Nanobody substitutions against Xanthomonas perforans CheW

The target is CheW from Xanthomonas perforans, an adaptor protein in bacterial chemotaxis. The sequence shown may cover only one domain.

Target sequence: LDVMPGDADVAAQYLTFQLDGETFATSILGIREIIQYRAPTPVPSMPDCVRGVINLRGAVVPVVDLQSRLGRADSTIGKRSCIVIVASEQAQGTQVIGVLVDAVNAVIEQAEQDIEAA

The binder is a nanobody (VHH), numbered sequentially along its chain rather than by an antibody scheme.

Starting design: QVQLVESGGGSVQAGGSLRLSCAASGSIYSIKEMGWYRQAPGKQRELVAAIYFGVIIHYADFVKGRFTISRDNAKNTVYLQMNSLKPEDTAVYYCKAAVLLSPSETKLYVYWGQGTQVTVSS

This is the structural model for those sequences.
Amino acid sequence: LDVMPGDADVAAQYLTFQLDGETFATSILGIREIIQYRAPTPVPSMPDCVRGVINLRGAVVPVVDLQSRLGRADSTIGKRSCIVIVASEQAQGTQVIGVLVDAVNAVIEQAEQDIEAA
Amino acid sequence: QVQLVESGGGSVQAGGSLRLSCAASGSIYSIKEMGWYRQAPGKQRELVAAIYFGVIIHYADFVKGRFTISRDNAKNTVYLQMNSLKPEDTAVYYCKAAVLLSPSETKLYVYWGQGTQVTVSS
């Protein structure tokens, strides 16, 4: 096993969510909150995968749509649609983004093999 | 100016394990997607696993818990731990990265690695 820069948890917890019938996951440690869908305000200078921005208690949060990044049609908004607010670690520091999802499923535990991203 | 270097491929018997590694180098402002695709002879390249925005993980359905993607932000490196390998996993595995090259750029640039062969014999 390669030595990782951080220690891996014996069991890590992930939120799973649906996008176009497919399951995605993110660590619960990065989740700030989950909010009901609100239409983002488009911003012309943003990358194609950014649907727009929302105002979250005074902070401007970009909302991304992974279906556009995957080369698919933009997500269709339904009654279970929501935005998962996550902290995304970047080289320049932590960025908070909203991820548009079709539905949030459940928290699951995933046993990692004592390996973290290296 | 951006290069992806894969390693870790090889031949194993069914049920075996391999660990793939891919390091991105060059002038990169931010990585928005990094992951693994595979292509078997006569087939189209297909997603295996990816990490988006450093935090969102997606696995193809055929993975079924057998593979684990992970990353090291400090080294711009992604790993694919492949367990319980099957002969149908035989393919060339490619690293993909979608990046911003500068803070003023809105276009994502897509880069691919050279590919590393994985062969699983029955």
């Amino acid at each position: 096993l390669d030595v990782m820069p951080g220690d891996a948890d014996v069991a890590a917890q992930y939120l799973t969510f649906q996008l176009d019938g497919e399951t995605f996951a993110t660590s619960i440690l990065g989740i700030r909150e989950i909010i009901q869908y609100r239409a983002p305000t488009p911003v012309p200078s943003m990358p194609d995968c950014v649907r727009g921005v929302i105002n979250l208690r005074g902070a401007v949060v970009p909302v991304v749509d992974l279906q556009s990044r995957l080369g698919r049609a933009d997500s269709t908004i339904g009654k279970r649609s929501c935005i998962v607010i996550v902290a995304s670690e970047q080289a320049q520091g932590t960025q908070v983004i909203g991820v548009l999802v079709d539905a949030v499923n459940a928290v699951i535990e995933q046993a990692e093999q004592d390996i973290e991203a290296a | 100016q951006v290069q992806l270097v894969e390693s870790g491929g090889g031949s194993v018997q069914a049920g075996g394990s391999l660990r793939l590694s891919c390091a991105a180098s060059g002038s990169i402002y931010s990585i928005k997607e990094m992951g693994w695709y595979r292509q078997a002879p006569g087939k189209q390249r297909e997603l295996v696993a990816a990490i988006y925005f450093g935090v969102i993980i997606h696995y193809a359905d055929f993975v079924k818990g057998r593979f684990t993607i992970s990353r090291d932000n400090a080294k711009n490196t992604v790993y694919l731990q492949m367990n319980s390998l099957k002969p149908e996993d035989t393919a060339v595995y490619y690293c993909k990265a979608a990046v911003l090259l500068s803070p003023s750029e809105t276009k994502l640039y897509v880069y691919w690695g050279q590919g590393t062969q994985v062969t699983v014999s029955s």

The site is a nonpolar patch formed by target F17, F24, V64, I97 and V99 on strands and C49 and L66 in loops. The starting design covers it with Y52, F53 and I56 of CDR2, while binder I57 pairs backbone to backbone with target A25. Target E22 and R69 supply charges at the rim.

All structures and binding effects described here are computational predictions, not measurements. Each variant is built on the reference, meaning the best design so far, and compared with it. Substitutions are always in the binder.

1. The binder bearing S30→W + K32→L is predicted to engage the target about as tightly as the reference, here the starting design. Both CDR1 positions originally only graze the target. W30 now rests against target Q90, and L32 brushes target C49. The pose shifts, adding hydrogen bonds to target E89 and Q90 but costing binder V55 its packing on target S88, so gains and losses may cancel. Neither substitution is kept.

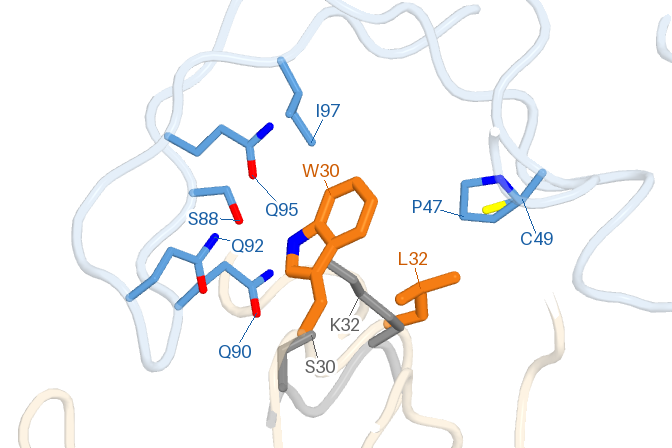
S30→W + K32→L near target C49, Q90 and Q95, with old side chains gray, new ones orange and target residues blue. The close-ups each come from a single predicted structure, whose polar contacts are dashed; the discussion ignores those that don't recur across predictions.

2. With E33→W + I57→L, the binder is expected to bind less readily. In CDR1, E33 loses its salt bridge to target R69, and the tryptophan settles on target Q13, V107 and E109 in a different pose. In CDR2, L57 has no stable contact. Leucine has the same backbone as isoleucine, so the lost pairing with target A25 probably reflects the relocation. The reference stands.

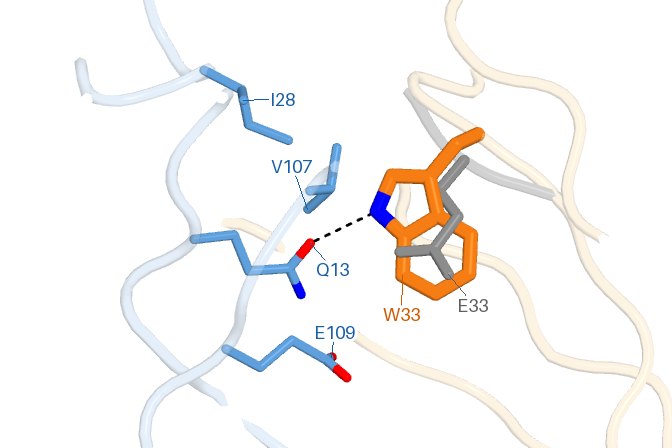
E33→W near target Q13, V107 and E109, with the old binder superposed on the new pose.

3. K32→N + H58→I is strongly unfavorable for predicted binding and is dropped. No reliable pose emerges. K32 was marginal, whereas H58 in CDR2 hydrogen-bonded to target E22 and lay against target F24. Isoleucine cannot make that side-chain bond, which may matter, although the two substitutions are not separated.

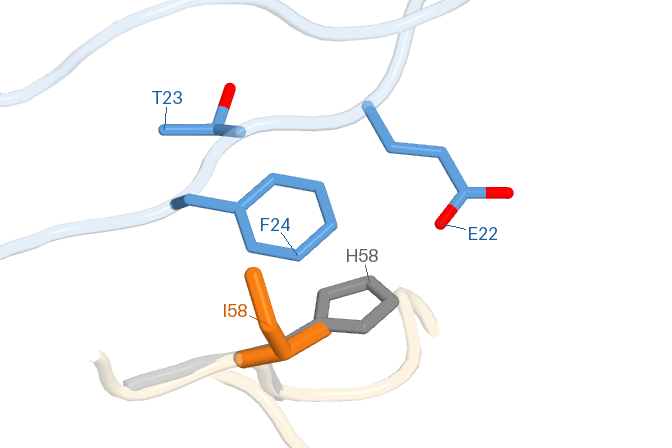
H58→I beside target E22, T23 and F24, with the variant placed on the earlier pose.

4. For F53→Y + I57→A, computed binding is lower. Y53 in CDR2 keeps the phenylalanine's contacts with target V64, L66, I97 and S88, but loses target C49 as the pose shifts. A57 still pairs with target A25. A hydroxyl may fit this nonpolar patch less well, or alanine, a poor strand former, may support the pairing less firmly. The reference is unchanged.

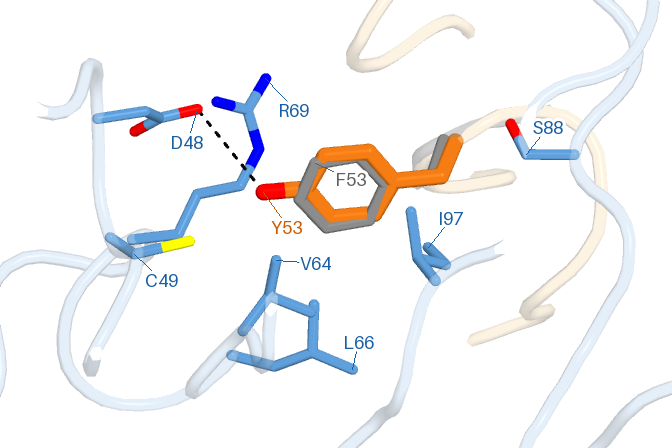
F53→Y among target C49, V64, L66, S88 and I97.

5. The H58→K + L100→Y variant is predicted to associate more readily than the reference. K58 stays on target F24 and trades the bond to target E22 for one to the backbone of target T23. In CDR3, where L100 had no lasting contact, Y100 lies against target P47 and C49, plausibly burying more surface. The shifted pose adds hydrogen bonds from binder I31 and R71 to target Q90 and E89. Around target R69, it gives up both the binder E33 salt bridge and an unfavorable approach by binder K96. This variant becomes the reference.

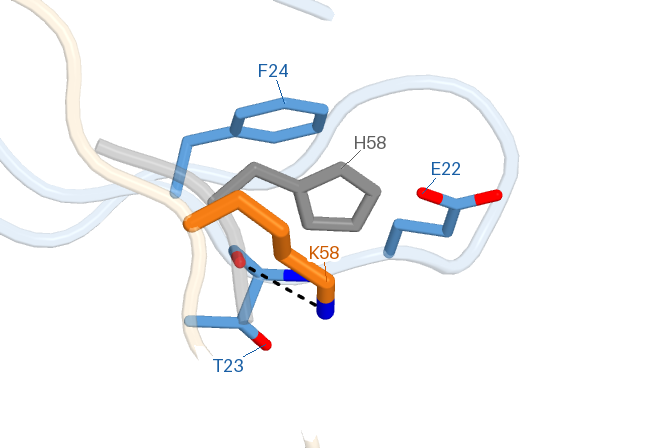
H58→K beside target E22, T23 and F24.

6. The binder bearing K32→E + I56→W + I57→L + K58→L is modelled as engaging the target far less tightly. E32 exchanges contacts with target C49 and S68 for a salt bridge to target R69. W56 reaches target L66 and V86 but leaves target F24, and L58 packs on nonpolar residues without the bond to target T23. L57 now bonds to target T26, while binder Y59 takes over the pairing with target A25. This suggests that CDR2 has slipped out of register, perhaps to accommodate the tryptophan. None of the four is retained.

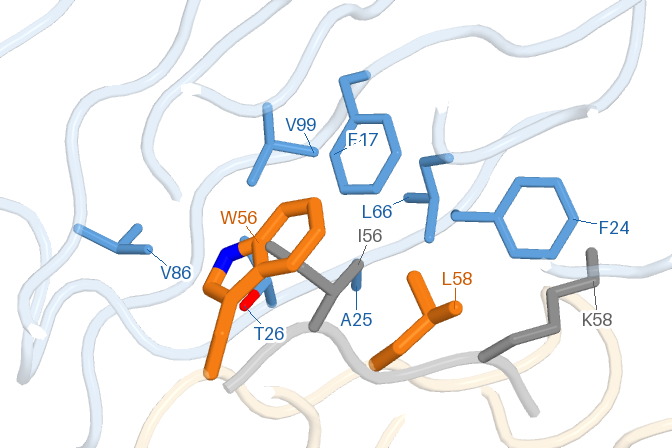
I56→W + K58→L against target F17, F24, T26, L66 and V99.

7. Given K32→Y + Y100→P, the binder is expected to bind much less readily, and no dependable pose is found. K32 and Y100 both touched target C49, with Y100 also covering target P47. Proline removes the aromatic ring and constrains the CDR3 backbone, while tyrosine puts an uncharged ring where a flexible lysine bonded to the backbone of target S68. Either could be responsible, and both are discarded.

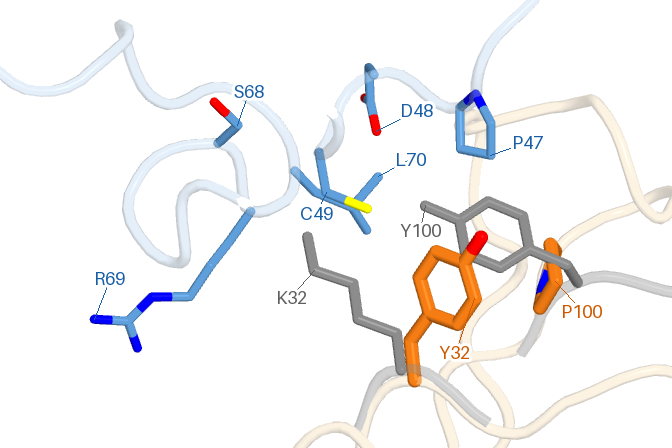
K32→Y + Y100→P near target P47, C49 and S68, with the variant placed on the earlier pose.

8. S30→N + F53→R is predicted to be strongly unfavorable for binding. S30 only skimmed target Q90, and N30 has no stable partner. F53 sat among target C49, V64, L66 and I97, whereas R53 ends up against the like-charged target R69 in a different pose. The cost of burying a charge in that nonpolar patch is the likely explanation. The reference stays.

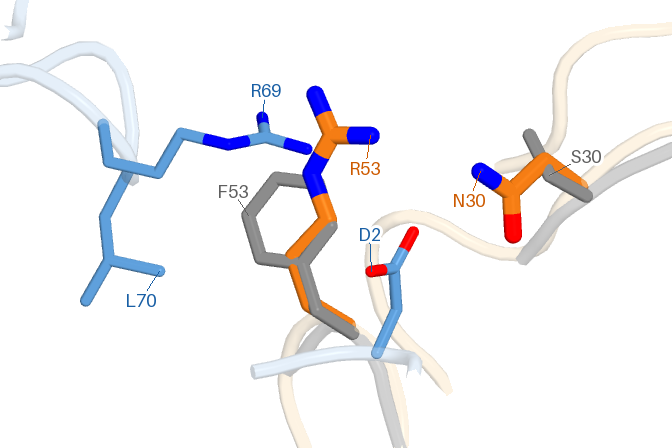
F53→R + S30→N with target D2, R69 and L70, the old binder superposed on the new pose.

9. For F53→L + V55→D + I56→F + L108→V, predicted binding is far lower, with no trustworthy pose. Three neighboring CDR2 residues change at once: 53 loses its ring, 55 brings a charge to its contact with target V86, and 56 grows bulkier over target F17, F24 and V99. In CDR3, the leucine that touched target L70 is shortened. A disrupted nonpolar core is plausible, but no single cause can be assigned. The set is dropped.

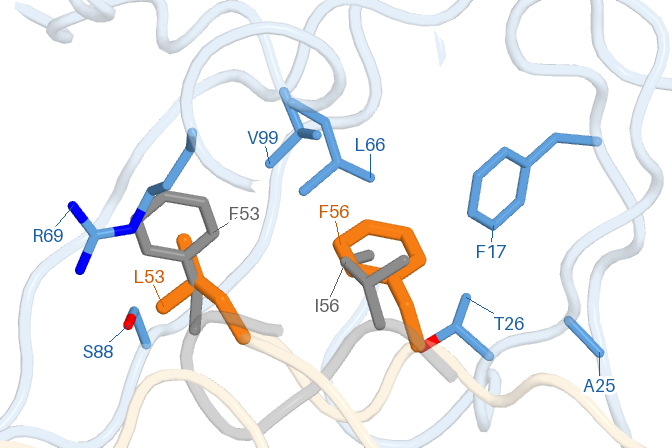
I56→F + F53→L with target F17, T26, L66 and V99.

10. The K58→Y + L108→E variant associates more readily than the reference in the prediction. Y58 gives up the bond to target T23, but hydrogen-bonds to target E22 and packs against both it and target F24. A ring with a polar tip seems suited to this boundary between nonpolar and acidic surface. E108 leaves target L70 and finds no regular partner, and the shifted pose brings binder D61 near the like-charged target E22. Both substitutions enter the reference, with their separate shares unknown.

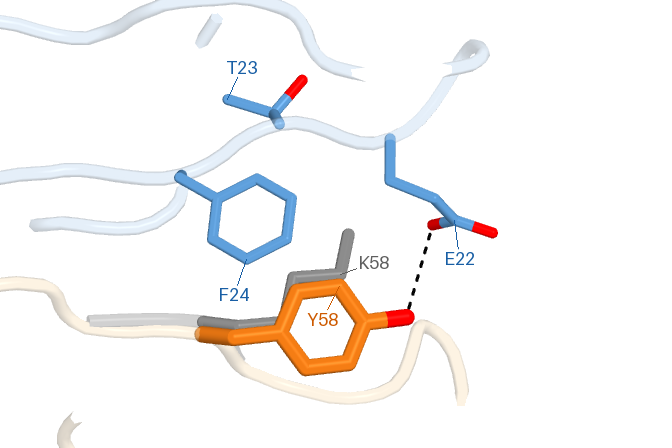
K58→Y beside target E22, T23 and F24.

11. The binder bearing Y58→K + L101→S is computed to engage the target less tightly. K58 keeps the packing on target E22 and F24, forms a salt bridge with the former and bonds to the backbone of target T23. Position 101 in CDR3 has no consistent contact before or after. Binder K32 loses target C49, but otherwise the contacts do little to explain the decline. The reference keeps Y58 and L101.

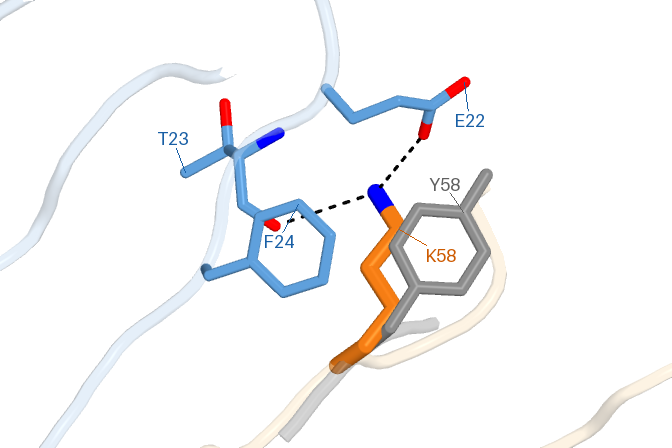
Y58→K beside target E22, T23 and F24.

12. Carrying Y29→H + S30→A, the binder is expected to bind about as before. Y29 made a backbone hydrogen bond to target Q92 and S30 leaned on target Q90, and neither replacement holds a contact. These CDR1 contacts with a polar loop appear to contribute little in this reference, which remains in place.

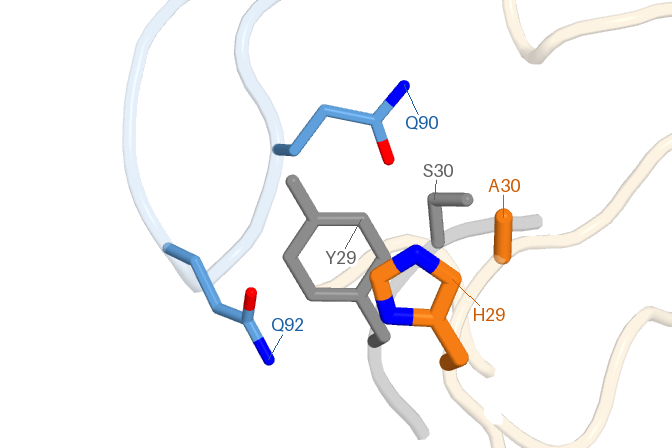
Y29→H + S30→A near target Q90 and Q92.

13. I28→V + I56→N is strongly unfavorable for modelled binding, and the pose becomes too uncertain to read. I28 in CDR1 had no stable contact, and valine is a conservative replacement. I56 lay on target F17, F24, T26 and V99, so the likelier cause is a polar amide on a surface that offers it few hydrogen-bond partners. Neither is kept.

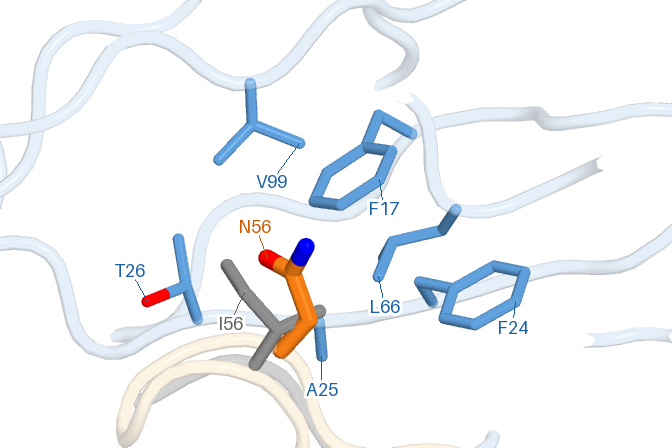
I56→N among target F17, F24, T26 and V99, with the variant placed on the earlier pose.

14. For F53→Y + I57→L, predicted binding is roughly steady. Y53 again loses target C49 and keeps target V64, L66 and I97, but this time it also hydrogen-bonds to target R69. L57 preserves the pairing with target A25 and moves its side chain from target I115 to Y14. The shifted pose restores the binder E33 salt bridge. Tyrosine can evidently be tolerated at 53, although both the reference and the accompanying substitution differ from variant 4. The reference is unchanged.

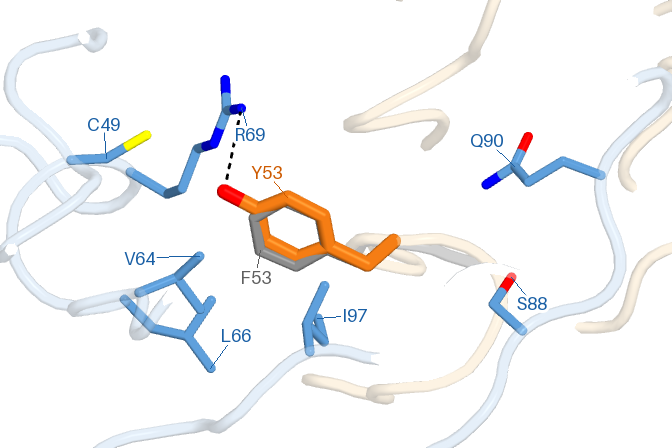
F53→Y among target C49, V64, L66, R69 and I97.

15. The F53→W + I56→L variant is predicted to associate far less readily than the reference. W53 keeps the phenylalanine's partners, and L56 retains target F17, T26 and V99, losing only target F24. So small a change in contacts hardly explains so large a drop. The patch may be sensitive to side-chain shape as well as hydrophobicity. Both substitutions are dropped.

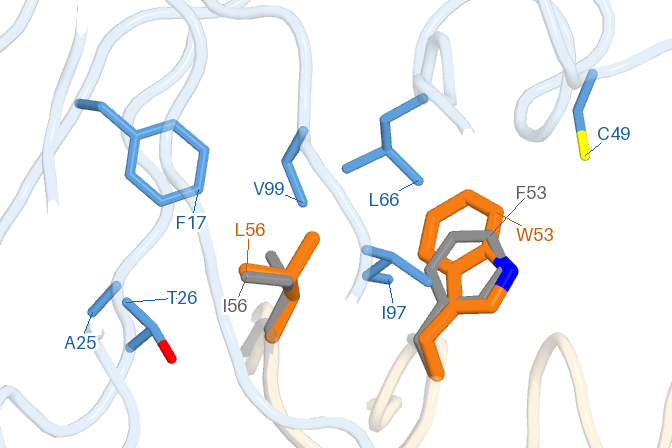
F53→W + I56→L against target F17, C49, L66, I97 and V99.

16. The binder bearing K32→R + I57→F + Y58→K + L101→S is predicted to engage the target more tightly. R32 leaves target C49, hydrogen-bonds to the backbone of target L66 and lies along target Q67 and S68. F57 keeps the pairing with target A25 but not the contact with target I115. K58 forms a salt bridge with target E22, and S101 makes no stable contact. In the shifted pose, binder Y100 gains a bond to target D48 and binder I56 moves from target T26 to L66.

The last two substitutions alone lowered predicted binding from the same reference in variant 11, so the gain depends on R32, F57 or both. Arginine's reach and hydrogen-bond donors offer one plausible reason. All four are carried forward.

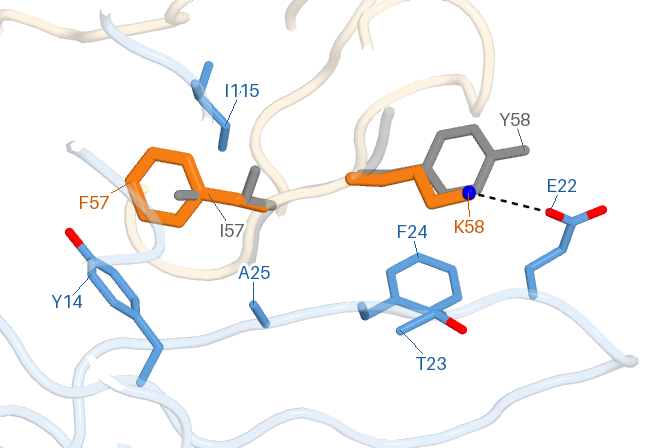
Y58→K + I57→F near target Y14, E22, F24, A25 and I115.

17. With G54→Q + E105→S, the binder is expected to bind much less readily. G54 in CDR2 barely reached target E89, and E105 in CDR3 barely reached target P47. Q54 gains packing and a hydrogen bond with target Q90, and S105 has no stable contact. However, the pose shifts and binder R32 loses its hold on target L66, Q67 and S68. Glycine may allow a turn or close approach that glutamine cannot. The reference stands.

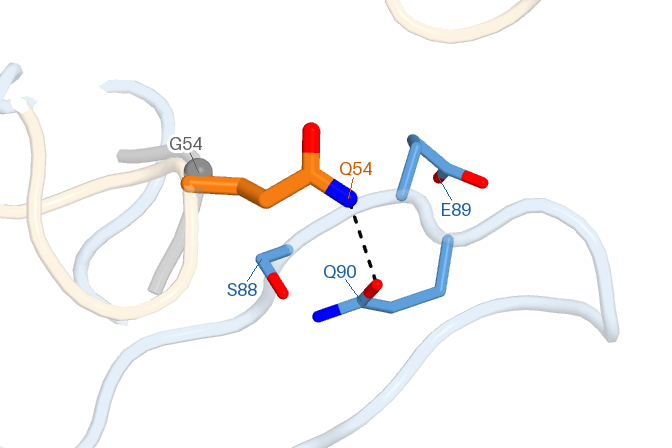
G54→Q beside target S88, E89 and Q90.

18. Y29→M + K58→T is strongly unfavorable for computed binding. M29 only skims the loop where Y29 bonded to and packed on target Q92. T58 still touches target F24 and bonds to the backbone of target T23, but the short, neutral side chain loses target E22. Binder R32 again loses its contacts as the pose shifts. Since variant 12 tolerated replacing Y29 in an earlier reference, position 58 is the likelier cause. Neither is retained.

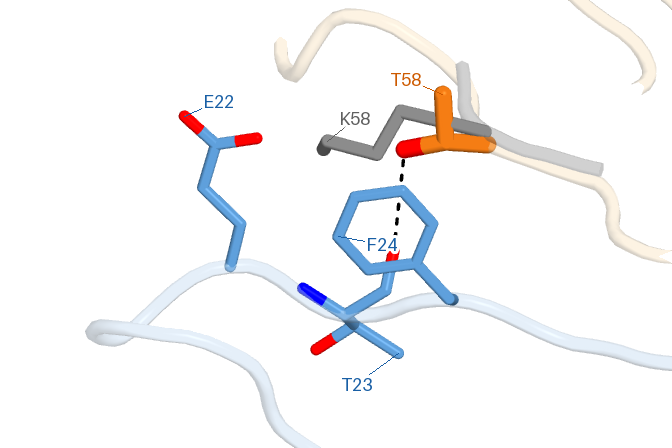
K58→T beside target E22, T23 and F24.

19. For Y52→L + F57→M + T106→E + E108→N, predicted binding is lower. L52 still touches target F24 and L66, and M57 keeps the strand pairing while adding target Y14 and T26. In CDR3, E106 keeps the backbone bond to target D48 but loses target M46. N108 removes a charge near target D48, only for E106 to introduce another. Binder R32 and Y100 also lose contacts in the shifted pose, so the cost may be spread over several positions. The reference is unchanged.

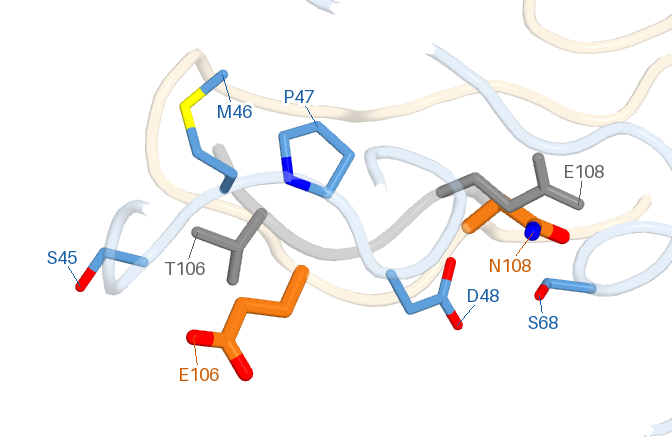
T106→E + E108→N near target S45, M46, P47 and D48.

The best design is variant 16, which differs from the start by K32→R + I57→F + H58→K + L100→Y + L101→S + L108→E. Its predicted binding is far better than the starting design's, and its interface is modelled with confidence.

Final design: QVQLVESGGGSVQAGGSLRLSCAASGSIYSIREMGWYRQAPGKQRELVAAIYFGVIFKYADFVKGRFTISRDNAKNTVYLQMNSLKPEDTAVYYCKAAVYSSPSETKEYVYWGQGTQVTVSS

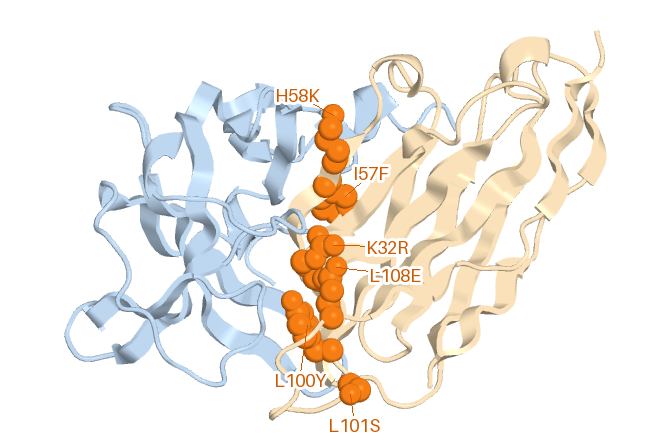
The final complex, with the target pale blue, the binder pale orange and side chains that differ from the start as orange spheres.

The predictions favor a closely fitted nonpolar CDR2, although substitutions always came in groups and single-position preferences are inferred. Binder F53 covers target C49, V64, L66 and I97, with tyrosine tolerated in one setting. Binder I56 covers target F17, F24, L66 and V99, and every variant replacing it fares far worse. Y52 and G54 are best retained. Position 57 pairs with target A25 through its backbone and accepts several large hydrophobic side chains. Position 58 favors lysine or tyrosine, depending on context, both able to lie on target F24 while offering a polar tip to target E22 or T23.

Around this core, the favored design has R32 reaching target L66 to S68, Y100 covering target P47 to C49, and T106 against target S45 and M46. Framework R71 and N73 hold target E89. The predictions argue against charge or extra ring bulk at binder position 53, polar or reshaped side chains at 56, and aliphatic or short residues at 58. They also disfavor new peripheral contacts that come at the price of displacing CDR2.